# Tuning an antibody Fv against a PBP superfamily domain-containing protein

This site mixes long, positively charged arginines with aromatic and aliphatic side chains, so a binder must cover greasy surface without stranding charges away from water. The target is a PBP superfamily domain-containing protein from Gammaproteobacteria. All structures and binding effects here come from computation, not experiment.

Target: MLAVVLWCCTVKSAAASTVVVNNSVVLDKLTSAQLRSIFTMRQIQWPDGSPIYVVVLPDDSAEHQRFSREQLRLFPYQLTNIWDRQSFSGTASRPWLAKDQAHMMELLRTTPGSIGYVEQYQADPAVKEVRIE

Starting Fv: VH: QVQLQQPGAELVKPGASVKLSCKASGYTFTDHIMNWVKQRPGQGLEWIGNIIPEDGFTNYNERFKSKATLTVDTSSSTAYMQLSSLTSDDSAVYYCARNDDDFISFAYWGQGTLVTVSA VL: EIVMTQAAPSVPVTPGESVSISCRSSKSLVPSDGYGPLYWFLQRPGQSPQLLIYRYSHRYSGVPDRFSGSGSGTAFTLRISRVEAEDVGVYYCLQDMEEPATFGAGTKLELK

Co-folded model of the target and the binder:
């Protein structure tokens, strides 16, 4: 009798980040390149000309690092370096900082034109999910 | 199979510029970050910078920011590095090196191009 | 900038024996979300560098199990058991936790 014991090394999937915008933002989808352009502060206006307010979690948070690698395809240090260069030269402000995911949602709820990310999205009428293609 | 093809050698004069190529095959060129690395004879390895081929985002080692310019041509699946204002300190082997899945750095290397700067 | 130090410029070994190659970082290399910033490479004579180990201790695809990595914080070790003639070359550690990514100066493995 042949007993096959399958040892499955289950790697826990990292929770996928959900990109979230204030409900005032007309878009409901973005490409990966568009998302990178927004979060690197290359794009500072929505298509209707209104300003984009980018909100991020702390650089050393696991959620931020997953977002940077998986959604932006940047090492976290590359993203920080981009922001530092732009701030130093005066061409763009750094993103707004949320302390944690609860604070991220509060900023997104209350700030028209804002965009950010969370890993455990719960629907809220003041914000909406953006699909990344 | 992943391949990164680089010319074997370039001979250039001081003060000139050279544009080094790295022709990629065996994978989707726009899916992976490309790095460039310098190795002088008898010396270690120095990271020059990298580029995201999808949209041309670059990150540079500050030491190379005024020396190197990284670009891509996605239609030919080729990454380029231009080295400007060449001096004898620029004589080295230059490698392109691709990340694997953007999570594992320097997973695949070209054979390198030997740049010799000589009057 | 994080300095990677490989104190031994060369290590002699007899074929079939085991050897360890050390690397130290000037700053603690902290893993983030399963991504560790420490790598090991082998450059055989006349060849390009080859990735051996990523994330401190994970063998890259096709790397023999006689290669193993260990360490944390600021001190890291590459161990090669049952050294073969093909293992001759220069071994480099690398960090990519902070820009610029930096390599150690290399440790040459030589057969006695």
């Amino acid at each position: 009798m042949l007993a096959v014991v399958l040892w499955c090394c289950t790697v826990k999937s990292a929770a996928a980040s959900t990109v979230v915008v204030n409900n005032s933002v007309v878009l409901d989808k973005l490409t990966s390149a568009q998302l990178r352009s927004i979060f690197t502060m290359r794009q500072i206006q929505w298509p209707d000309g209104s300003p984009i307010y980018v909100v991020v979690l702390p650089d050393d948070s696991a959620e931020h690092q997953r977002f940077s690698r998986e959604q932006l395809r940047l090492f976290p240090y590359q993203l920080t370096n981009i922001w530092d260069r732009q701030s130093f030269s005066g061409t763009a402000s750094r993103p707004w900082l949320a302390k944690d995911q609860a604070h991220m949602m509060e900023l997104l709820r209350t700030t028209p034109g804002s965009i950010g990310y969370v890993e455990q999205y719960q629907a809220d009428p003041a914000v909406k999910e953006v699909r990344i293609e | 199979q992943v391949q990164l093809q680089q010319p074997g050698a370039e001979l250039v004069k001081p003060g000139a510029s050279v544009k080094l190529s790295c022709k990629a095959s065996g994978y989707t060129f726009t899916d992976h970050i490309m790095n460039w690395v310098k190795q002088r004879p008898g010396q270690g390895l120095e990271w020059i910078g990298n580029i995201i081929p999808e949209d041309g985002f670059t990150n540079y080692n500050e030491r190379f920011k005024s020396k190197a310019t990284l670009t891509v041509d996605t239609s030919s699946s080729t990454a380029y590095m231009q080295l400007s204002s060449l001096t004898s300190d620029d004589s080295a082997v230059y490698y392109c090196a691709r990340n694997d899945d953007d999570f594992i750095s320097f997973a695949y290397w070209g054979q390198g191009t030997l740049v010799t700067v000589s009057a | 900038e994080i300095v990677m130090t490989q104190a031994a410029p060369s290590v002699p070994v007899t074929p079939g024996e085991s050897v360890s190659i050390s690397c130290r970082s000037s700053k603690s290399l902290v893993p983030s979300d399963g991504y560790g910033p420490l790598y090991w490479f082998l450059q055989r004579p006349g060849q390009s560098p080859q990735l051996l180990i990523y994330r401190y201790s994970h063998r890259y695809s096709g790397v023999p199990d006689r290669f193993s990595g260990s360490g944390s914080g600021t001190a890291f070790t590459l161990r090669i058991s049952r050294v073969e003639a093909e293992d001759v070359g220069v071994y480099y550690c690398l960090q990519d936790m902070e820009e610029p990514a930096t390599f150690g100066a290399g440790t040459k493995l030589e057969l006695k």

Numbering runs sequentially along each chain. Each design applies swaps to the template, the best binder so far.

## Heavy-chain T30F and N99S

T30F with N99S appears to compromise predicted binding. Heavy-chain T30 hydrogen-bonds through its backbone to target R73, while heavy-chain N99 has no stable contact. The variant cannot be placed reliably, leaving the cause unclear.

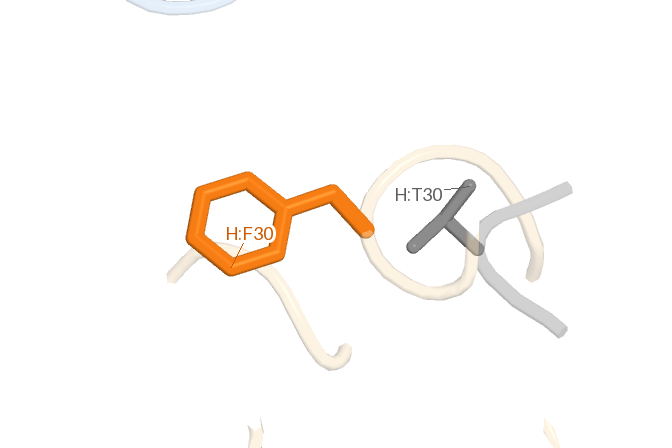
Heavy-chain T30F, old side chain gray and new orange, with no target residue (blue elsewhere) near enough to draw. Each close-up shows one of several predicted models, with close polar atoms joined by dashes; the text goes by what most predictions agree on, which may be fewer bonds.

## Heavy-chain E54D; light-chain P31T

Modelled binding by the E54D/P31T variant surpasses the template's, and both swaps are kept. The shorter acid retains its salt bridge to target R36 but loses R73. The threonine grazes target Q65, and its light-chain neighbours gain contacts with target D60, Q65 and F75, which may outweigh that loss.

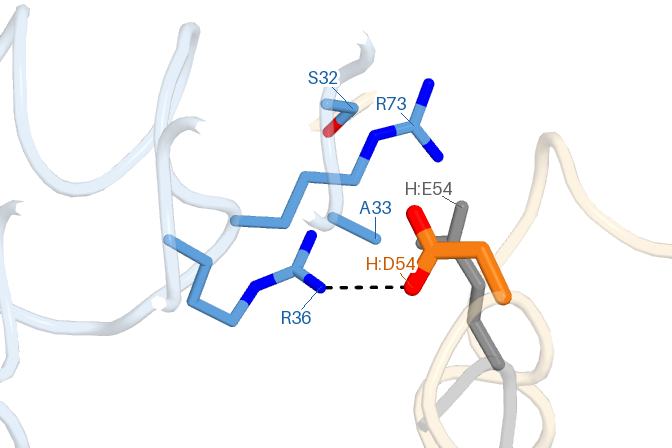
Heavy-chain E54D with target S32, A33, R36 and R73.

## Heavy-chain H32D, D54W and F103K; light-chain E98T

The binder with these four swaps is expected to bind less avidly than the template. No dependable pose emerges. Removing the acid paired with target R36 and putting lysine where phenylalanine meets target R69 are plausible costs.

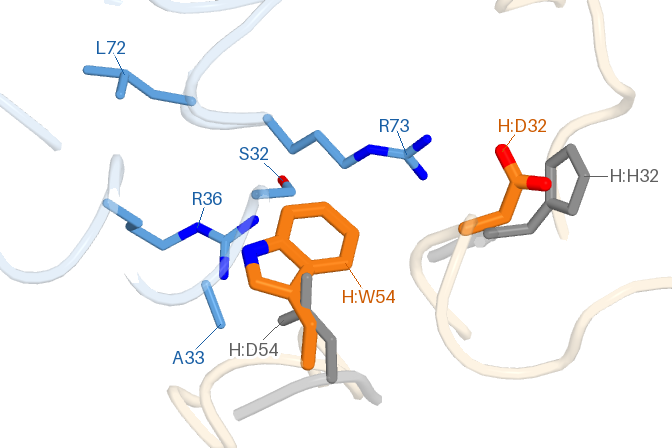
Heavy-chain D54W and H32D, overlaid on the earlier pose, with target R36 and R73.

## Heavy-chain F57M; light-chain E98I

Relative to the template, F57M with E98I is predicted to disfavor complex formation. Methionine keeps the ring's contacts with target L74 and I82, and isoleucine loses only a glancing touch on target Y77. The contacts explain little.

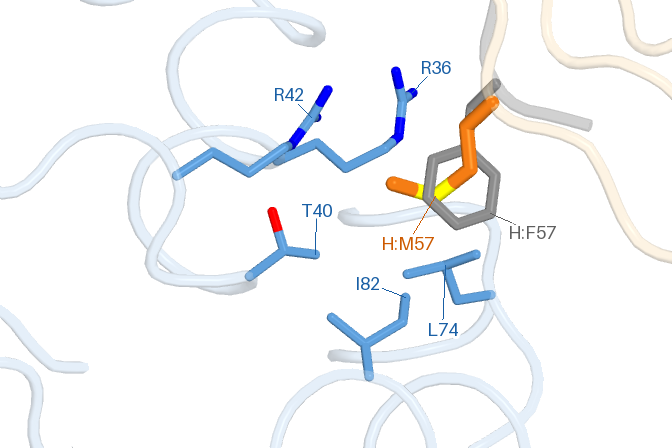
Heavy-chain F57M with target R42, L74 and I82.

## Heavy-chain I52W; light-chain D33G and Y35E

Together, I52W, D33G and Y35E appear to compromise computed binding severely. In the template, the isoleucine meets target R36 and R73, the aspartate pairs with target R69, and the tyrosine covers target R69 and F75. Without a trustworthy new pose, no single swap can be blamed.

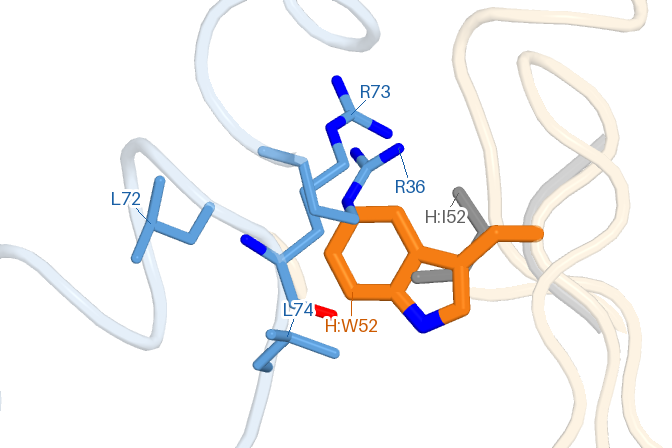
Heavy-chain I52W, overlaid on the earlier pose, with target R36, R73 and L74.

## Heavy-chain I52W and F103L; light-chain A101Y

Predicted binding by the I52W/F103L/A101Y variant surpasses the template's, and this design replaces it. The pose shifts: tryptophan spans target R36, T40, R42, L74 and I82, while leucine lies against target R69, R73, L74 and F75, where phenylalanine met R69 and E70. The tyrosine makes no stable contact. Broader nonpolar burial may help, though tryptophan's earlier showing suggests that accompanying swaps matter.

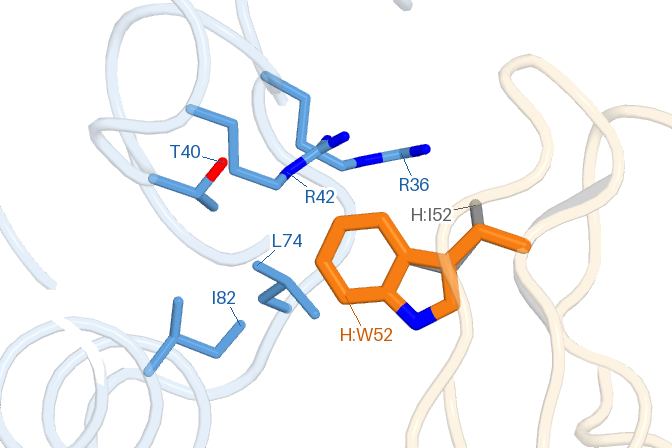
Heavy-chain I52W, old binder overlaid on the new pose, with target R36, R42 and L74.

## Heavy-chain H32D; light-chain T31Q

The H32D/T31Q binder is expected to bind far less avidly than the template. Aspartate turns a faint contact with target R73 into a salt bridge, and glutamine, like threonine, rests on target Y77. These contacts do not explain the drop.

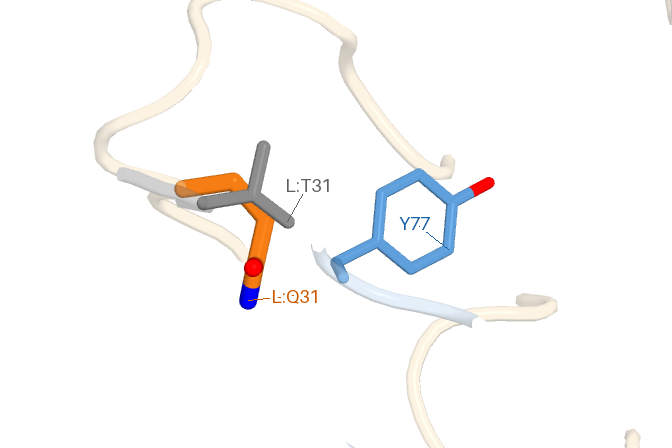
Light-chain T31Q with target Y77.

## Heavy-chain L103H; light-chain Y35R

Relative to the template, L103H with Y35R is predicted to strongly disfavor complex formation. Both original residues lie against target R69 and F75. The new pose is uncertain, but a polar ring and a positive charge probably suit this greasy, cationic patch poorly.

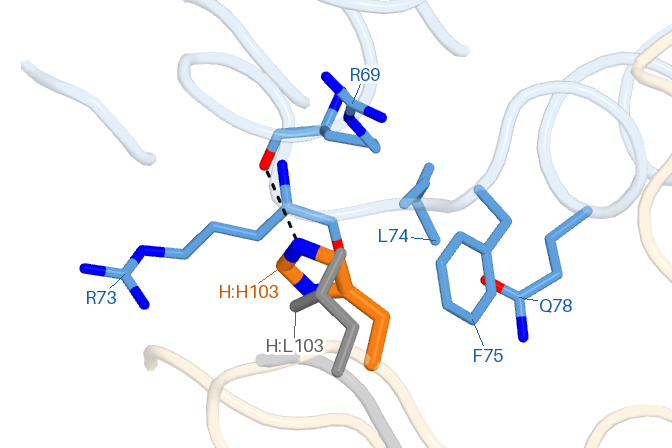
Heavy-chain L103H with target R69, R73, L74 and F75.

## Heavy-chain F57E and D101E; light-chain D33G and Y35E

These four swaps appear to boost modelled binding and are carried forward. Glutamates replace rings at heavy-chain 57 and light-chain 35, forming salt bridges with target R42 and R69 respectively. Heavy-chain E101 keeps the backbone bond to target R73, while light-chain G33 gives up a hydrogen bond to target Y77. Charge pairing plausibly helps. The same light-chain swaps belonged to a much poorer design earlier, so context seems important.

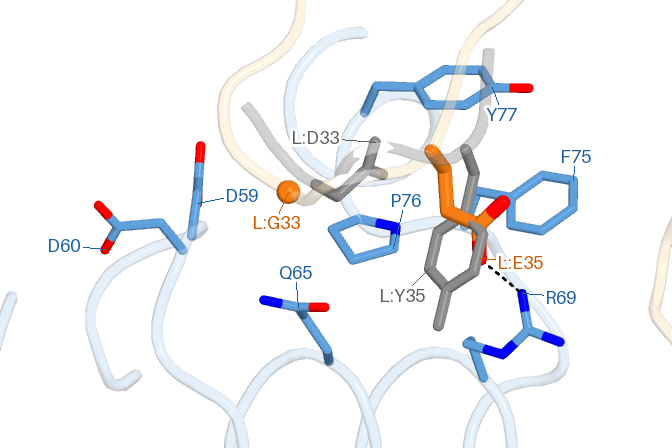
Light-chain Y35E and D33G with target Q65, R69, F75 and Y77.

## Heavy-chain D31G, H32Y and F106M

Computed binding by the D31G/H32Y/F106M variant trails the template's. Tyrosine loses histidine's hydrogen bond to target R73, glycine still skims that arginine, and methionine makes no lasting contact. Light-chain D96 also loses its bond to target Q78, so weaker hydrogen bonding may be responsible.

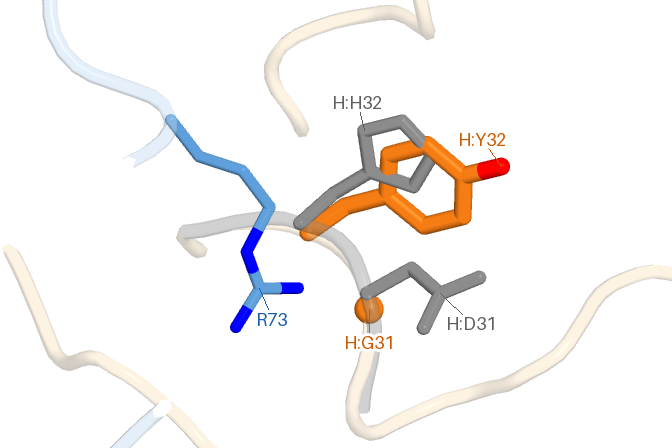
Heavy-chain H32Y and D31G with target R73.

## Heavy-chain D55N, N59F, L103A and S105R

The binder with these swaps is predicted to bind far less avidly than the template. Asparagine trades a salt bridge with target R36 for a hydrogen bond to R42, alanine no longer reaches target R69 or R73, and light-chain E35 loses its bridge. Packing by phenylalanine on target R85 and arginine on target Q78 apparently cannot compensate.

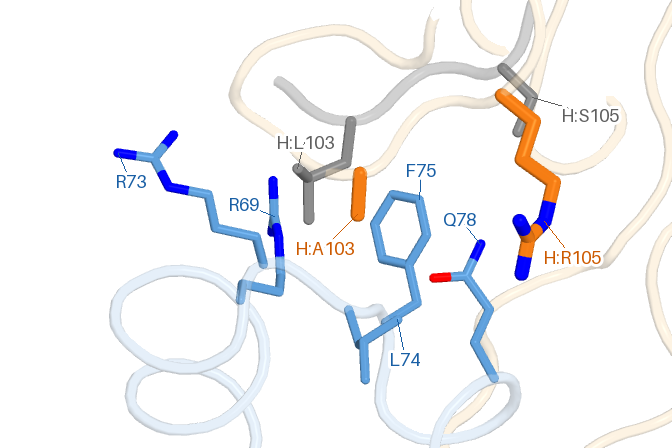
Heavy-chain L103A and S105R with target R69, F75 and Q78.

## Heavy-chain D102Q; light-chain P37M and M97D

Relative to the template, D102Q/P37M/M97D seems to strongly disfavor the modelled complex, and no reliable pose results. Light-chain P37 and M97 both rest on target Y77, so reshaping one and charging the other may spoil that packing.

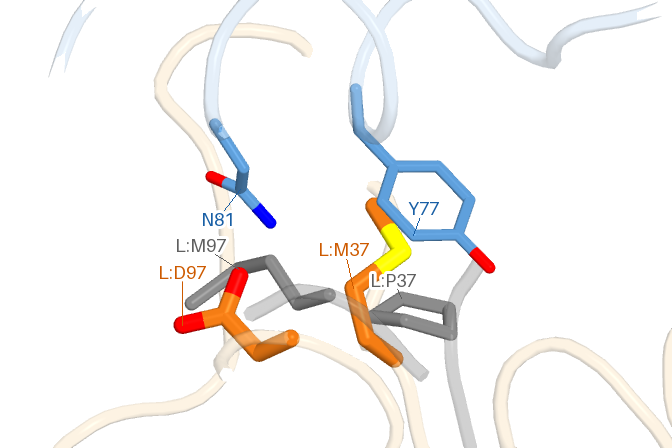
Light-chain M97D and P37M with target Y77 and N81.

## Heavy-chain E57D, L103Q and S105N; light-chain Y39F

This set appears to compromise predicted binding sharply. The shorter acid loses its salt bridge to target R42, and glutamine loses leucine's contacts with target R69 and L74. The other two positions shed only marginal contacts, suggesting that reach and hydrophobicity matter here.

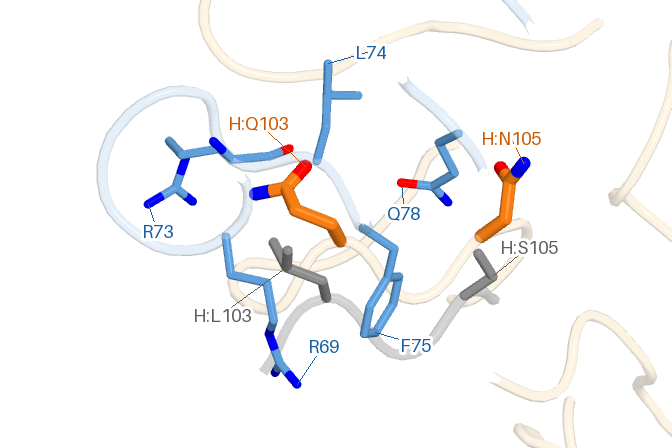
Heavy-chain L103Q and S105N with target R69, L74 and Q78.

## Heavy-chain D31G, W52Y and I104K

Predicted binding by the D31G/W52Y/I104K variant surpasses the template's, and all three swaps are kept. Tyrosine gives up tryptophan's contact with target L74 but still covers R36 and R73, adding a hydrogen bond to the R73 backbone. Heavy-chain D54 switches from target R36 to R73, which heavy-chain D55 now also bridges. Glycine and lysine have little or no target contact, so this polar network may explain the gain, though no swap is isolated.

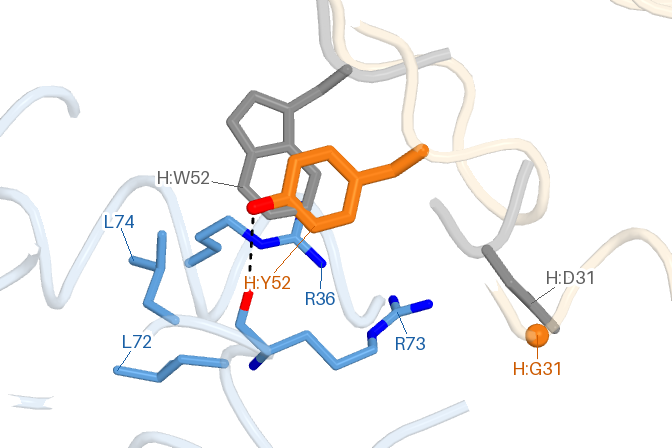
Heavy-chain W52Y and D31G with target R36, R73 and L74.

## Heavy-chain D54L; light-chain S32D and G36R

The D54L/S32D/G36R binder is expected to bind far less avidly than the template. In a shifted pose, leucine exchanges the bridge to target R73 for contact with A33, aspartate sits near the like-charged target D59, and arginine loses glycine's backbone bond to target Y77. Each could contribute.

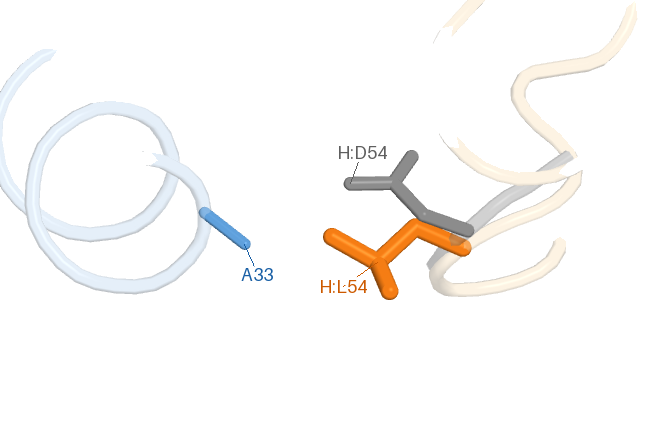
Heavy-chain D54L, old binder overlaid on the new pose, with target A33.

## Heavy-chain G31E and Y52R

Relative to the template, G31E with Y52R is computed to strongly disfavor complex formation. The pose is unresolved. Arginine replaces a ring lying against target R36 and R73, making repulsion a likely cause.

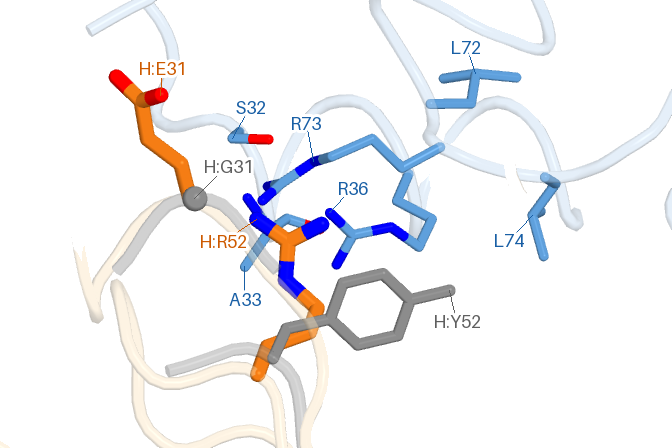
Heavy-chain Y52R and G31E, overlaid on the earlier pose, with target R36 and R73.

## Heavy-chain T30I; light-chain G36V

T30I with G36V appears to compromise modelled binding greatly. Isoleucine loses a faint contact with target R73, valine loses the backbone bond to target Y77, and the pose shifts. Arginine at light-chain 36 loses the same bond, hinting that this loop depends on glycine's small size or flexibility.

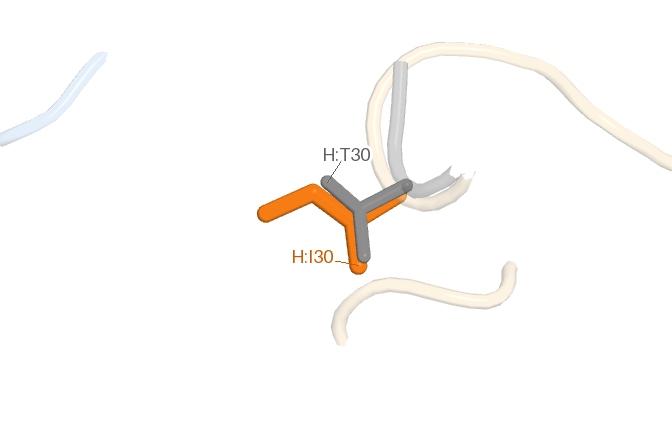
Heavy-chain T30I, old binder overlaid on the new pose, with no target residue near enough to draw.

## The resulting Fv and what the target wants

The best design is the one that adds D31G, W52Y and I104K. Overall it carries heavy-chain D31G, I52Y, E54D, F57E, D101E, F103L and I104K, with light-chain P31T, D33G, Y35E and A101Y. It is predicted to bind far better than the start, through a confidently modelled interface.

Final Fv: VH: QVQLQQPGAELVKPGASVKLSCKASGYTFTGHIMNWVKQRPGQGLEWIGNIYPDDGETNYNERFKSKATLTVDTSSSTAYMQLSSLTSDDSAVYYCARNDEDLKSFAYWGQGTLVTVSA VL: EIVMTQAAPSVPVTPGESVSISCRSSKSLVTSGGEGPLYWFLQRPGQSPQLLIYRYSHRYSGVPDRFSGSGSGTAFTLRISRVEAEDVGVYYCLQDMEEPYTFGAGTKLELK

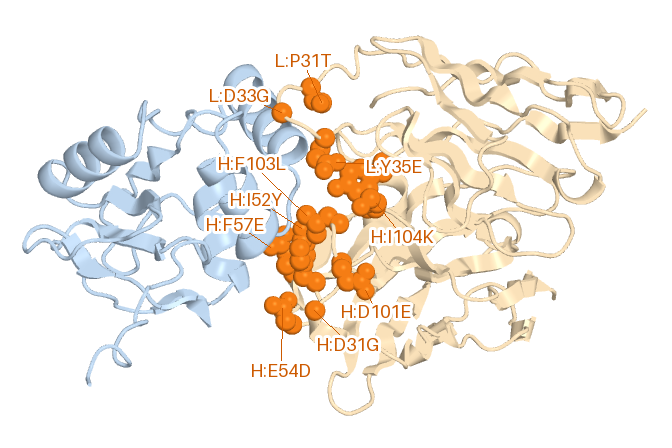
The final complex, target pale blue and binder pale orange, with changed side chains as orange spheres.

The predictions favor acids facing the target's arginines: heavy-chain D54, D55 and E57 around target R36, R42 and R73, and light-chain E35 at target R69. Between them, they favor a hydrogen-bonding aromatic at heavy-chain 52 and leucine at heavy-chain 103, against target L74 and F75. Light-chain T31, G36, P37, D96 and M97 surround target Y77, while light-chain E98, E99 and Y101 hydrogen-bond to target N81, R85 and Q78 respectively.

Because swaps come in groups, single-position lessons remain inferences. The predictions argue against positive charge at heavy-chain 52 or light-chain 35, small or polar residues at heavy-chain 103, removing the acids at heavy-chain 54 and 55, and replacing light-chain G36.